# Fitting a Helical Minibinder to 5-Formyltetrahydrofolate Cyclo-Ligase

How does a small protein bind a surface where oily side chains lie among charged ones? Burying nonpolar surface is favorable, but any charge buried with it gives up water and needs a partner. That is the problem posed by this site on 5-formyltetrahydrofolate cyclo-ligase from Bacillota. All structures and outcomes here come from computational prediction rather than measurement, and real binding may differ.

Target sequence: MNDSHFASNQAKEEKKVFRQEIKARWQALDDTYIKDASGMICDHIRQLPEYQKAKTVFCFVSMARELDTSSLLHAVLADGKTLVVPRVVAMGKMTLHPITALDSLKLSRFGIPEPMEDAPTIPPQNVDFTVVPCLSATLAGARLGRGGGFYDRFLASYTGDTALVCFHQLLSEKVPMDSWDVALPLVVTEEGVWRTQE

Starting binder: SEEENKEVWEKVVEIKNEALELLEKSKGDKELFKKAKKLILEAEKILDKWAPGADNIDEAWDMMEEVWEKVEEREEEFENQ

The two are predicted to dock like this:
């Protein structure tokens, strides 16, 4: 059994317990904090050398009480860069779609903005910079995802720059990680930027 | 809020149940299969976005994995036609 993508039952149980703790911290976040911290995180990203040199930026489209990426999505287009957004196409799978305007996103039956199914795609190798979401992270770049495995799958073959974004109030000292999980080198919160390879 | 989270969860379960019913009926009917798959994708997207507020996030993802297994089985059946 050398495929090592397999998590033990104990590791899965640890992640479940940890996610319940993190859920309570997410529920406690104030709406004004979410709005203000999101804006500050997006501003920090725009000042990164990795962002400034990137021609193609992949960023998720936020909803509800997520970290709000809307100002960054607008900024990518205003900065003359190619904006790439995801579309879910199967369990834990997404395709990447360049867009030229945010109003080209169509609302699904339940209000989720997304590219059209037949819109052009690009391979991950063509993305220079990716904004990576999480439920929680450490300043050393460990992250806990939302459980669907979308970014774990994407990051397995991705070689571009990343910014792991997390509200500072959701940082943890430790995050359960499987042996195949990879810590990311750049963490951004509203309070600053941490580089794990310095 | 708790009330918004309950409404979202109930909607996801309703979408999933509608999709499973369509999936069962979709044998030999690719258009029904496409409709079922679309609904399952919507439920997955909602679950992913709802995750920070979900009471049983890991159980919900286990449910979604089981549903996708049924989708993949039906898709393979169409590919063998």
């Amino acid at each position: 059994m050398n495929d090592s993508h397999f998590a033990s039952n104990q590791a899965k149980e640890e992640k479940k317990v940890f996610r319940q703790e993190i859920k309570a911290r997410w529920q406690a976040l104030d709406d004004t904090y979410i709005k203000d911290a999101s804006g500050m995180i997006c501003d920090h990203i725009r000042q990164l050398p990795e962002y400034q040199k990137a021609k193609t930026v992949f960023c998720f489209v936020s909803m509800a009480r997520e970290l709000d990426t809307s100002s960054l999505l607008h900024a990518v287009l205003a900065d003359g860069k190619t904006l790439v957004v995801p579309r879910v196409v199967a369990m834990g799978k997404m395709t990447l779609h360049p867009i030229t305007a945010l109003d080209s996103l169509k609302l699904s039956r339940f209000g989720i903005p997304e590219p059209m199914e037949d819109a052009p795609t690009i391979p991950p190798q063509n993305v220079d910079f990716t904004v990576v979401p999480c439920l929680s992270a450490t300043l050393a770049g460990a992250r806990l995802g939302r459980g669907g495995g979308f970014y774990d799958r994407f990051l397995a073959s991705y070689t571009g720059d990343t910014a792991l974004v997390c509200f500072h109030q959701l940082l943890s000292e430790k995050v359960p990680m499987d042996s195949w999980d990879v810590a990311l080198p750049l963490v951004v919160t509203e309070e600053g930027v941490w580089r794990t390879q310095e | 809020s708790e009330e918004e989270n309950k409404e979202v969860w109930e909607k996801v379960v309703e979408i999933k149940n509608e999709a499973l019913e369509l999936l069962e009926k979709s044998k030999g009917d690719k258009e029904l299969f496409k409709k079922a798959k679309k609904l399952i994708l919507e439920a997955e997207k909602i679950l992913d976005k709802w995750a920070p507020g979900a009471d049983n996030i890991d159980e919900a993802w286990d449910m979604m994995e089981e549903v996708w297994e049924k989708v993949e089985e039906r898709e393979e059946e169409f590919e063998n036609q």

The binder has 81 residues and three helices, with a loop between the second and third that also reaches the target. Each candidate makes one mutation in the working design, meaning the best design so far, and is compared with it.

## 1. W50N

Binder W50, in helix 2, has no consistent contact with the target. For this binder, replacing it with asparagine is predicted to hinder binding.

The candidate cannot be placed on the target with confidence. No direct contact explains this, but the large ring may support the binder's own fold near the loop. We keep W50.

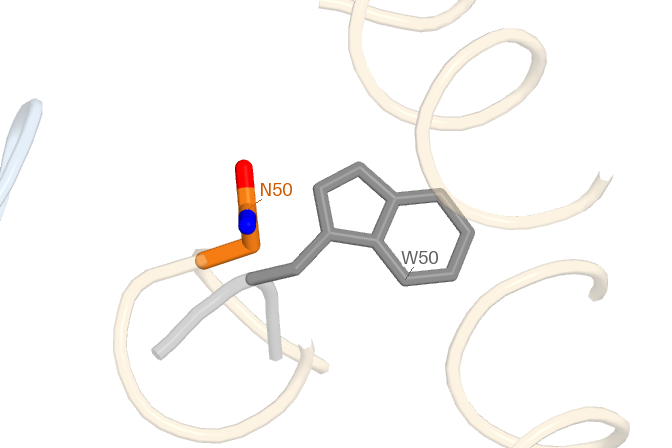
W50N laid onto the earlier pose, with the old side chain gray and the new one orange; target residues, blue in these close-ups, are too distant to appear. In every panel, a dashed line is a polar contact in that particular model; a bond that most other predictions lack is treated as absent in the text.

## 2. I57V

Binder I57, in helix 3, only grazes target R146, and valine is one methylene smaller. The predicted affinity of I57V is lower than that of the working design.

The binding arrangement becomes uncertain. So light a contact is a poor explanation, and the missing carbon may matter more for packing within the binder. I57 stays.

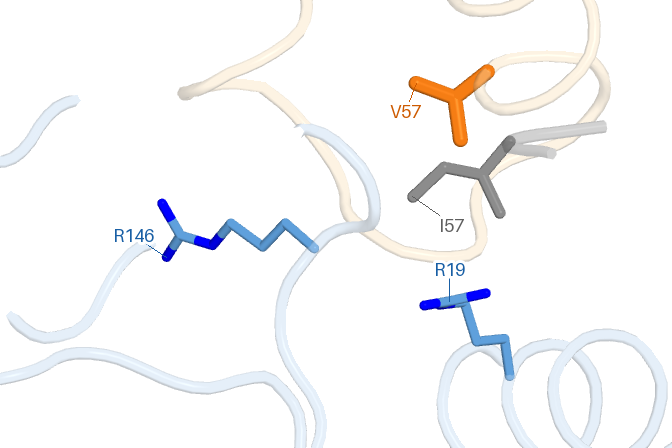
I57V laid onto the earlier pose, with target R19 and R146.

## 3. D58Y

Binder D58, also in helix 3, lies against target K16 and forms a salt bridge with target R19. Following D58Y, the binder is expected to bind more weakly.

No reliable complex emerges. Tyrosine removes a negative charge and adds bulk beside basic side chains, and either could be costly. We retain the aspartate.

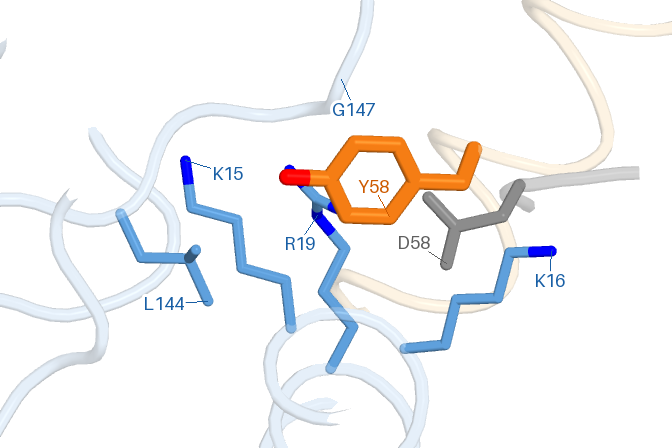
D58Y laid onto the earlier pose, with target residues including K16, R19 and G147.

## 4. E44W

Binder E44, in helix 2, rests against target V88, M91 and F150 and hydrogen bonds to the backbone of target G92. My read of the prediction for E44W is that there is probably no real difference in affinity.

The tryptophan contacts target A90 and M91, giving up the glutamate's other partners. Target M91 also loses binder W61 and gains binder E65. The large ring seems to rearrange contacts without net benefit, and the working design is unchanged.

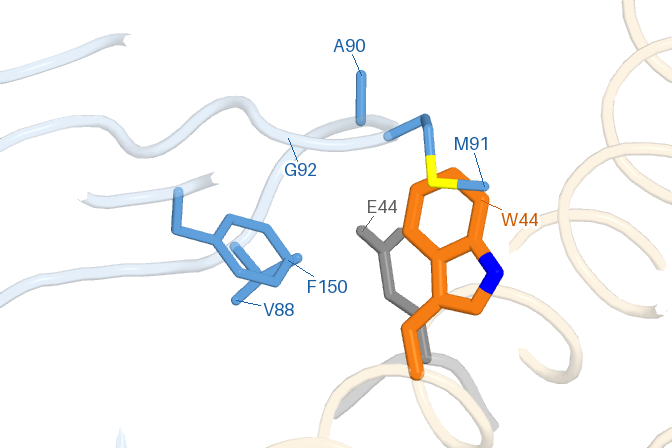
E44W with target V88, A90, M91, G92 and F150.

## 5. I46L

Binder I46, in helix 2, sits against target F110. Under I46L, predicted binding is far better.

The leucine contacts target I112, and the backbone of binder A54 gains a hydrogen bond to target K23. Leucine has the same atoms as isoleucine but branches farther from the backbone and favors helices more. A better fit to this nonpolar patch is plausible, although the contacts alone hardly explain so large a gain. I46L enters the working design.

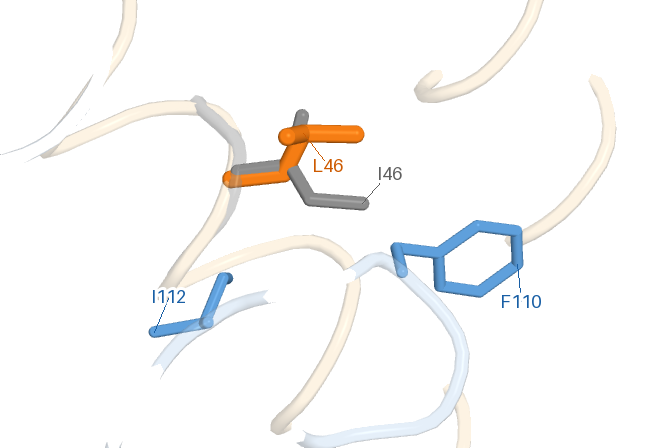
I46L with target F110 and I112.

## 6. E44R

We return to binder E44, with its contacts to target V88, M91, F150 and the G92 backbone. For this binder, arginine here is predicted to hinder binding severely.

The model finds no dependable placement. Since glutamate and tryptophan are both tolerated, neither charge as such nor size alone is a sufficient explanation. A long, positive side chain may be especially unwelcome in a nonpolar patch on a site rich in basic residues. The mutation is dropped.

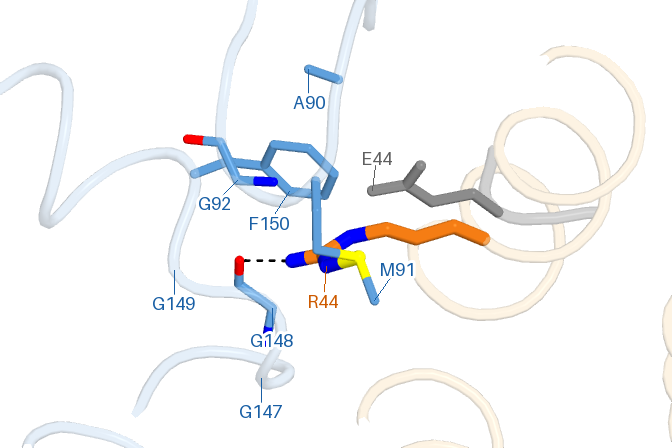
E44R with target residues including A90, M91, G92 and F150.

## 7. W61L

Binder W61, in helix 3, lies across target M91, G147, G148 and F150 and hydrogen bonds to the backbone of target R146. Relative to the working design, W61L has much lower predicted affinity.

Its position on the target is no longer well defined. Glycines leave their backbone exposed, so a flat ring can approach closely. Leucine offers neither that broad face nor the indole NH, and probably cannot replace either function. W61 remains.

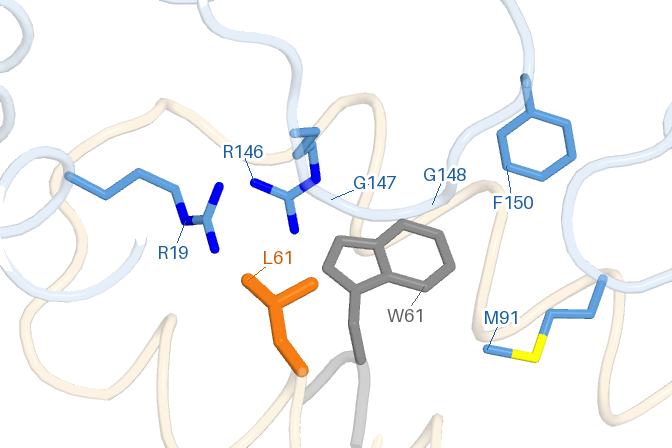
W61L with target R19, M91, R146, G147, G148 and F150.

## 8. A54R

Binder A54, in the loop, hydrogen bonds through its backbone to target K23. Following A54R, the binder is predicted to bind much more weakly.

No trustworthy pose results. Arginine could make the same backbone bond in principle, so the likely trouble is its side chain, which brings bulk and positive charge toward a basic target helix. We keep alanine.

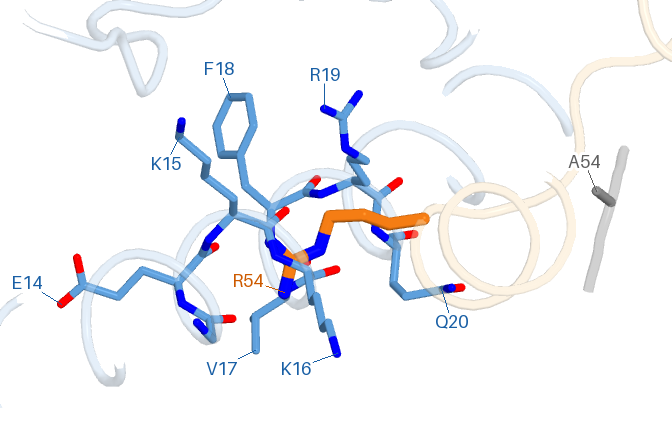
A54R laid onto the earlier pose, with target residues including K15, K16, R19 and Q20.

## 9. P52E

Binder P52, in the loop, nestles against target W26 and L135. I read the modelled result for P52E as probably no real change in affinity.

Glutamate keeps the W26 contact, loses L135 and forms a salt bridge with target R146. The backbones of binder K49 and G53 gain hydrogen bonds to target R146 and K23, respectively. Meanwhile, those of binder A54 and D55 lose their bonds to K23, and binder L46 leaves target I112. Gains and losses appear to cancel, so P52 stays.

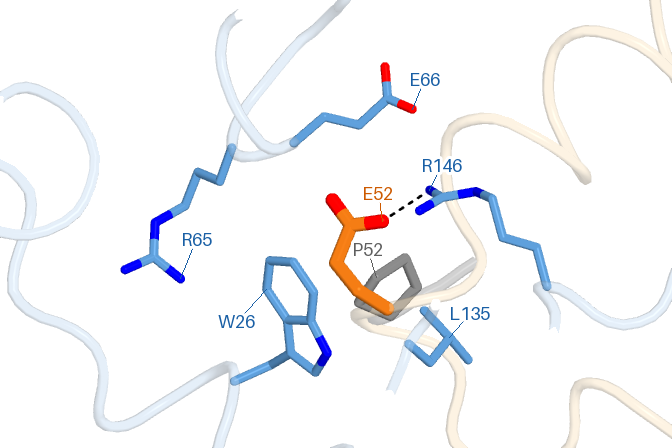
P52E with target W26, R65, E66, L135 and R146.

## 10. E65K

Binder E65, in helix 3, just brushes target M91. Under the charge reversal E65K, predicted binding is essentially unaffected.

Lysine touches M91 just as lightly, while the backbone bonds from binder A54 and D55 to target K23 disappear. The sign of the charge seems unimportant at this peripheral position. The mutation is not adopted.

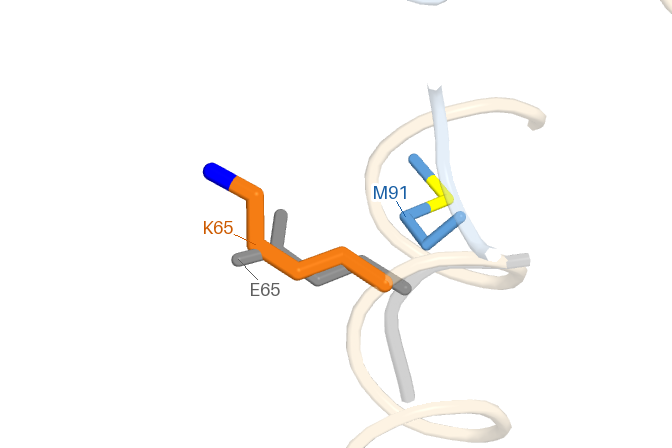
E65K with target M91.

## 11. I15F

Binder I15, in helix 1, leans on target F110. For this binder, I15F is predicted to be roughly binding-neutral.

Phenylalanine reaches target R109 as well as F110. However, binder L46 loses target I112, and binder A54 and D55 lose their backbone bonds to target K23. The ring may gain local contact at the expense of fit elsewhere, and we do not carry it forward.

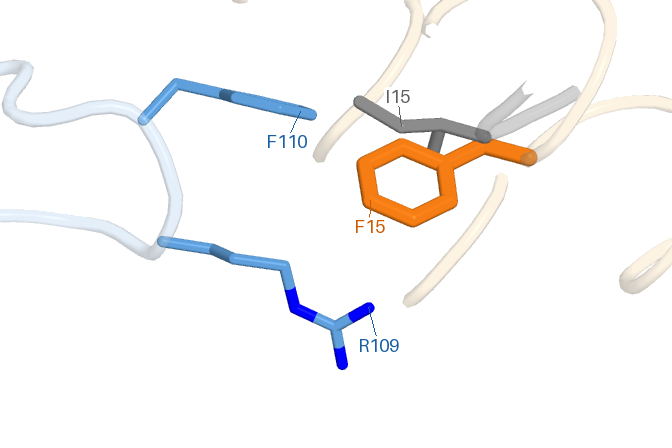
I15F with target R109 and F110.

## 12. W68K

Binder W68, in helix 3, covers target A90 and M91. The computed affinity of W68K falls far below that of the working design.

The complex is no longer predicted with confidence. A slender, charged lysine is probably a poor substitute for a broad ring over this nonpolar surface. W68 is retained.

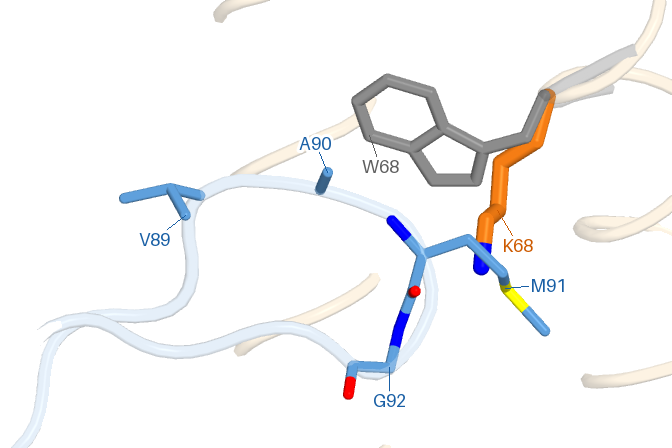
W68K laid onto the earlier pose, with target V89, A90, M91 and G92.

## 13. E44F

Binder E44 still contacts target V88, M91 and F150 and bonds to the G92 backbone. Following E44F, the binder is expected to bind more strongly.

Phenylalanine settles against target V88, A90 and M91. Binder L41 shifts from target V88 to A90, and binder E42 gains contact with target R109. The contact of binder L46 with target I112 is lost, as is the bond from binder A54 to target K23.

The likely lesson combines size and chemistry. Phenylalanine is uncharged, unlike glutamate or arginine, and it keeps the V88 contact that the bulkier tryptophan loses. E44F joins I46L in the working design.

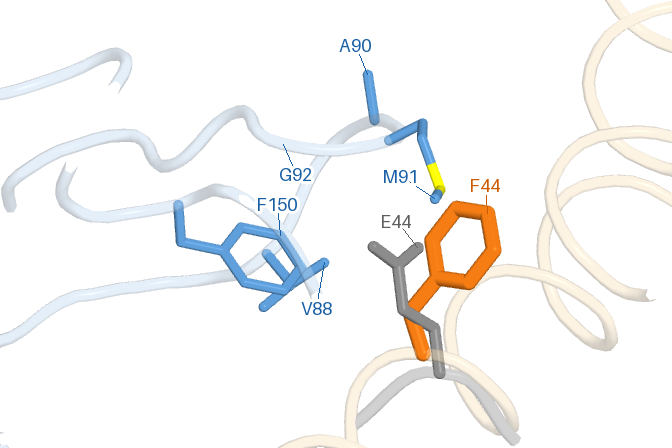
E44F with target V88, A90, M91, G92 and F150.

## 14. W68L

Binder W68, which lies over target A90 and M91, now becomes leucine. My reading of the prediction is a probable large loss in affinity.

Leucine holds M91 but not A90. Binder F44 also loses target V88 and A90, and the salt bridge from binder E18 to target R109 breaks, although binder I57 gains contact with target K23. Taken with W68K, this suggests that the position needs the ring's breadth and that nonpolar character alone is insufficient. We keep tryptophan.

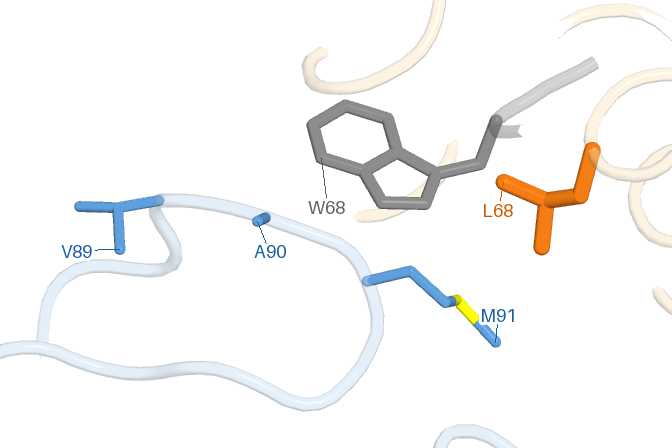
W68L with target V89, A90 and M91.

## 15. I15L

Binder I15 rests on target F110, and this time it becomes leucine. Under I15L, modelled binding is better.

Leucine contacts target R109 and F110. Binder E42 gains a hydrogen bond to the F110 backbone, and the backbone of binder G53 gains one to target Q27. Phenylalanine also reaches R109, so that contact alone cannot explain the gain. Leucine may simply fit with less disturbance to the rest of the interface. I15L is added to the working design.

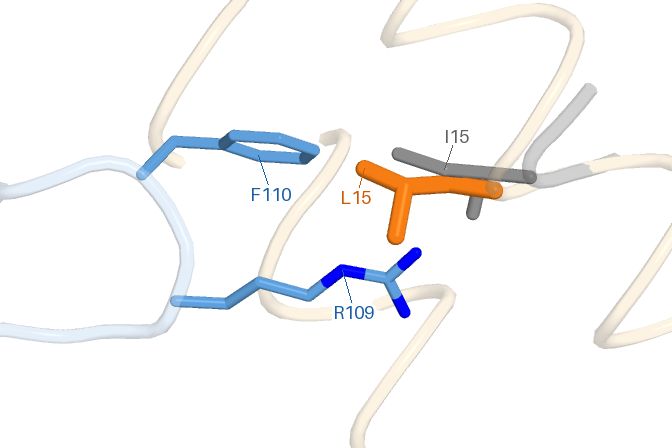
I15L with target R109 and F110.

## 16. E65S

In the current working design, binder E65 skims target K12 and M91. For this binder, E65S is predicted to hinder binding.

Serine retains only the faint M91 contact, and binder K49 loses target I112. Lysine is tolerated here in an earlier working design, so the lost negative charge is a doubtful explanation. Serine's shortness and lower helix propensity may matter more. E65 stays.

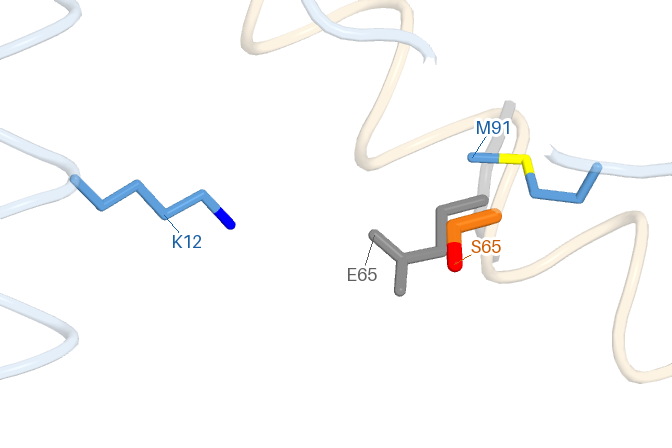
E65S with target K12 and M91.

## 17. K45R

Binder K45, in helix 2, lies along target V88, I112 and E114, forming a salt bridge with E114 near the like charge of target R87. The predicted affinity of K45R is similar to that of the working design.

Arginine reproduces all of these interactions. Either long, positive side chain appears to serve, and we keep lysine.

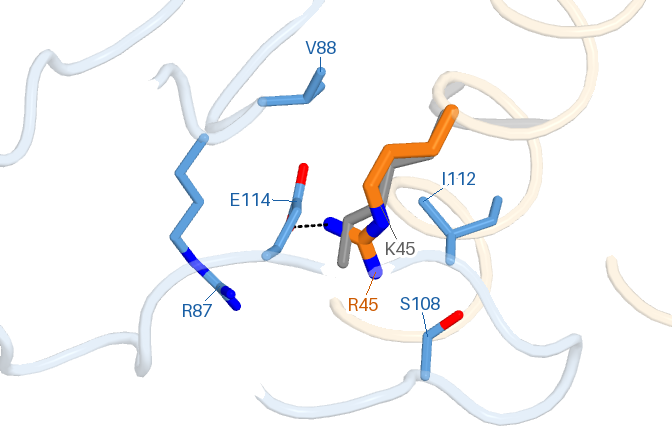
K45R with target R87, V88, S108, I112 and E114.

## 18. K38V

Binder K38, in helix 2, makes no persistent target contact. Following K38V, the binder is predicted to bind more weakly.

Valine makes no lasting contact either. Binder D55 gains packing against target K23, while binder K49 loses target I112. These changes do not clearly explain the result, though valine's poorer helix propensity or the lost charge could contribute. K38 is retained.

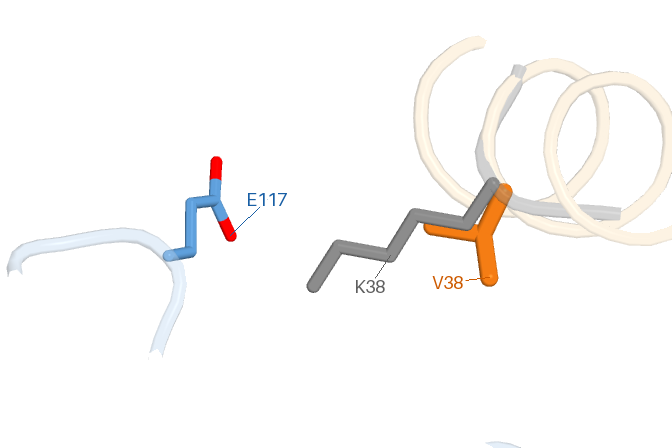
K38V with target E117.

## What the predictions favor

The best design comes from candidate 15 and carries I15L, E44F and I46L. Its interface is modelled with confidence, and its predicted binding is far better than that of the starting binder.

Final binder: SEEENKEVWEKVVELKNEALELLEKSKGDKELFKKAKKLILEAFKLLDKWAPGADNIDEAWDMMEEVWEKVEEREEEFENQ

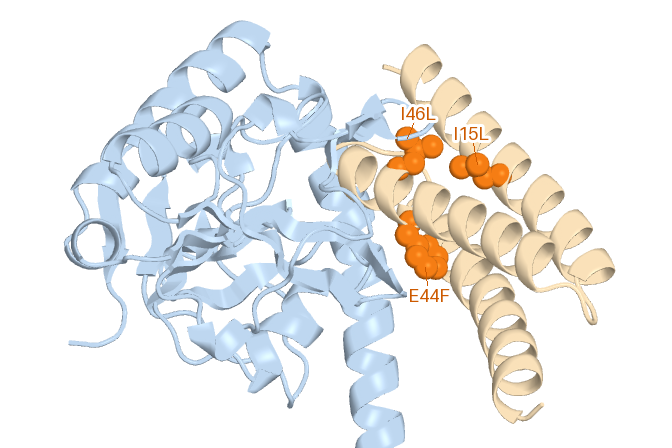
The final complex, with the target pale blue, the binder pale orange and the side chains that differ from the start shown as orange spheres.

The predictions favor nonpolar side chains of the right shape on two patches. Around target F110 and I112, leucine is preferred to isoleucine at binder positions 15 and 46. Around target M91, the preference is for rings: binder F44 against V88 and A90, W68 over A90, and W61 across the G147 and G148 backbone.

Complementary charges surround these patches. Binder D58 pairs with target R19, and either lysine or arginine at binder position 45 pairs with target E114. The final model also pairs binder E14 and E18 with target R109, D48 with R146, K49 with E66, D55 with K23 and D62 with K16, although no candidate tests those binder positions.

The predictions argue against shrinking binder W61 or W68, placing arginine at binder positions 44 or 54, and trading D58 for tyrosine. They also favor keeping binder K38, W50 and I57, and a long side chain at position 65. These touch the target little or not at all, but may help hold the binder in the shape this site requires.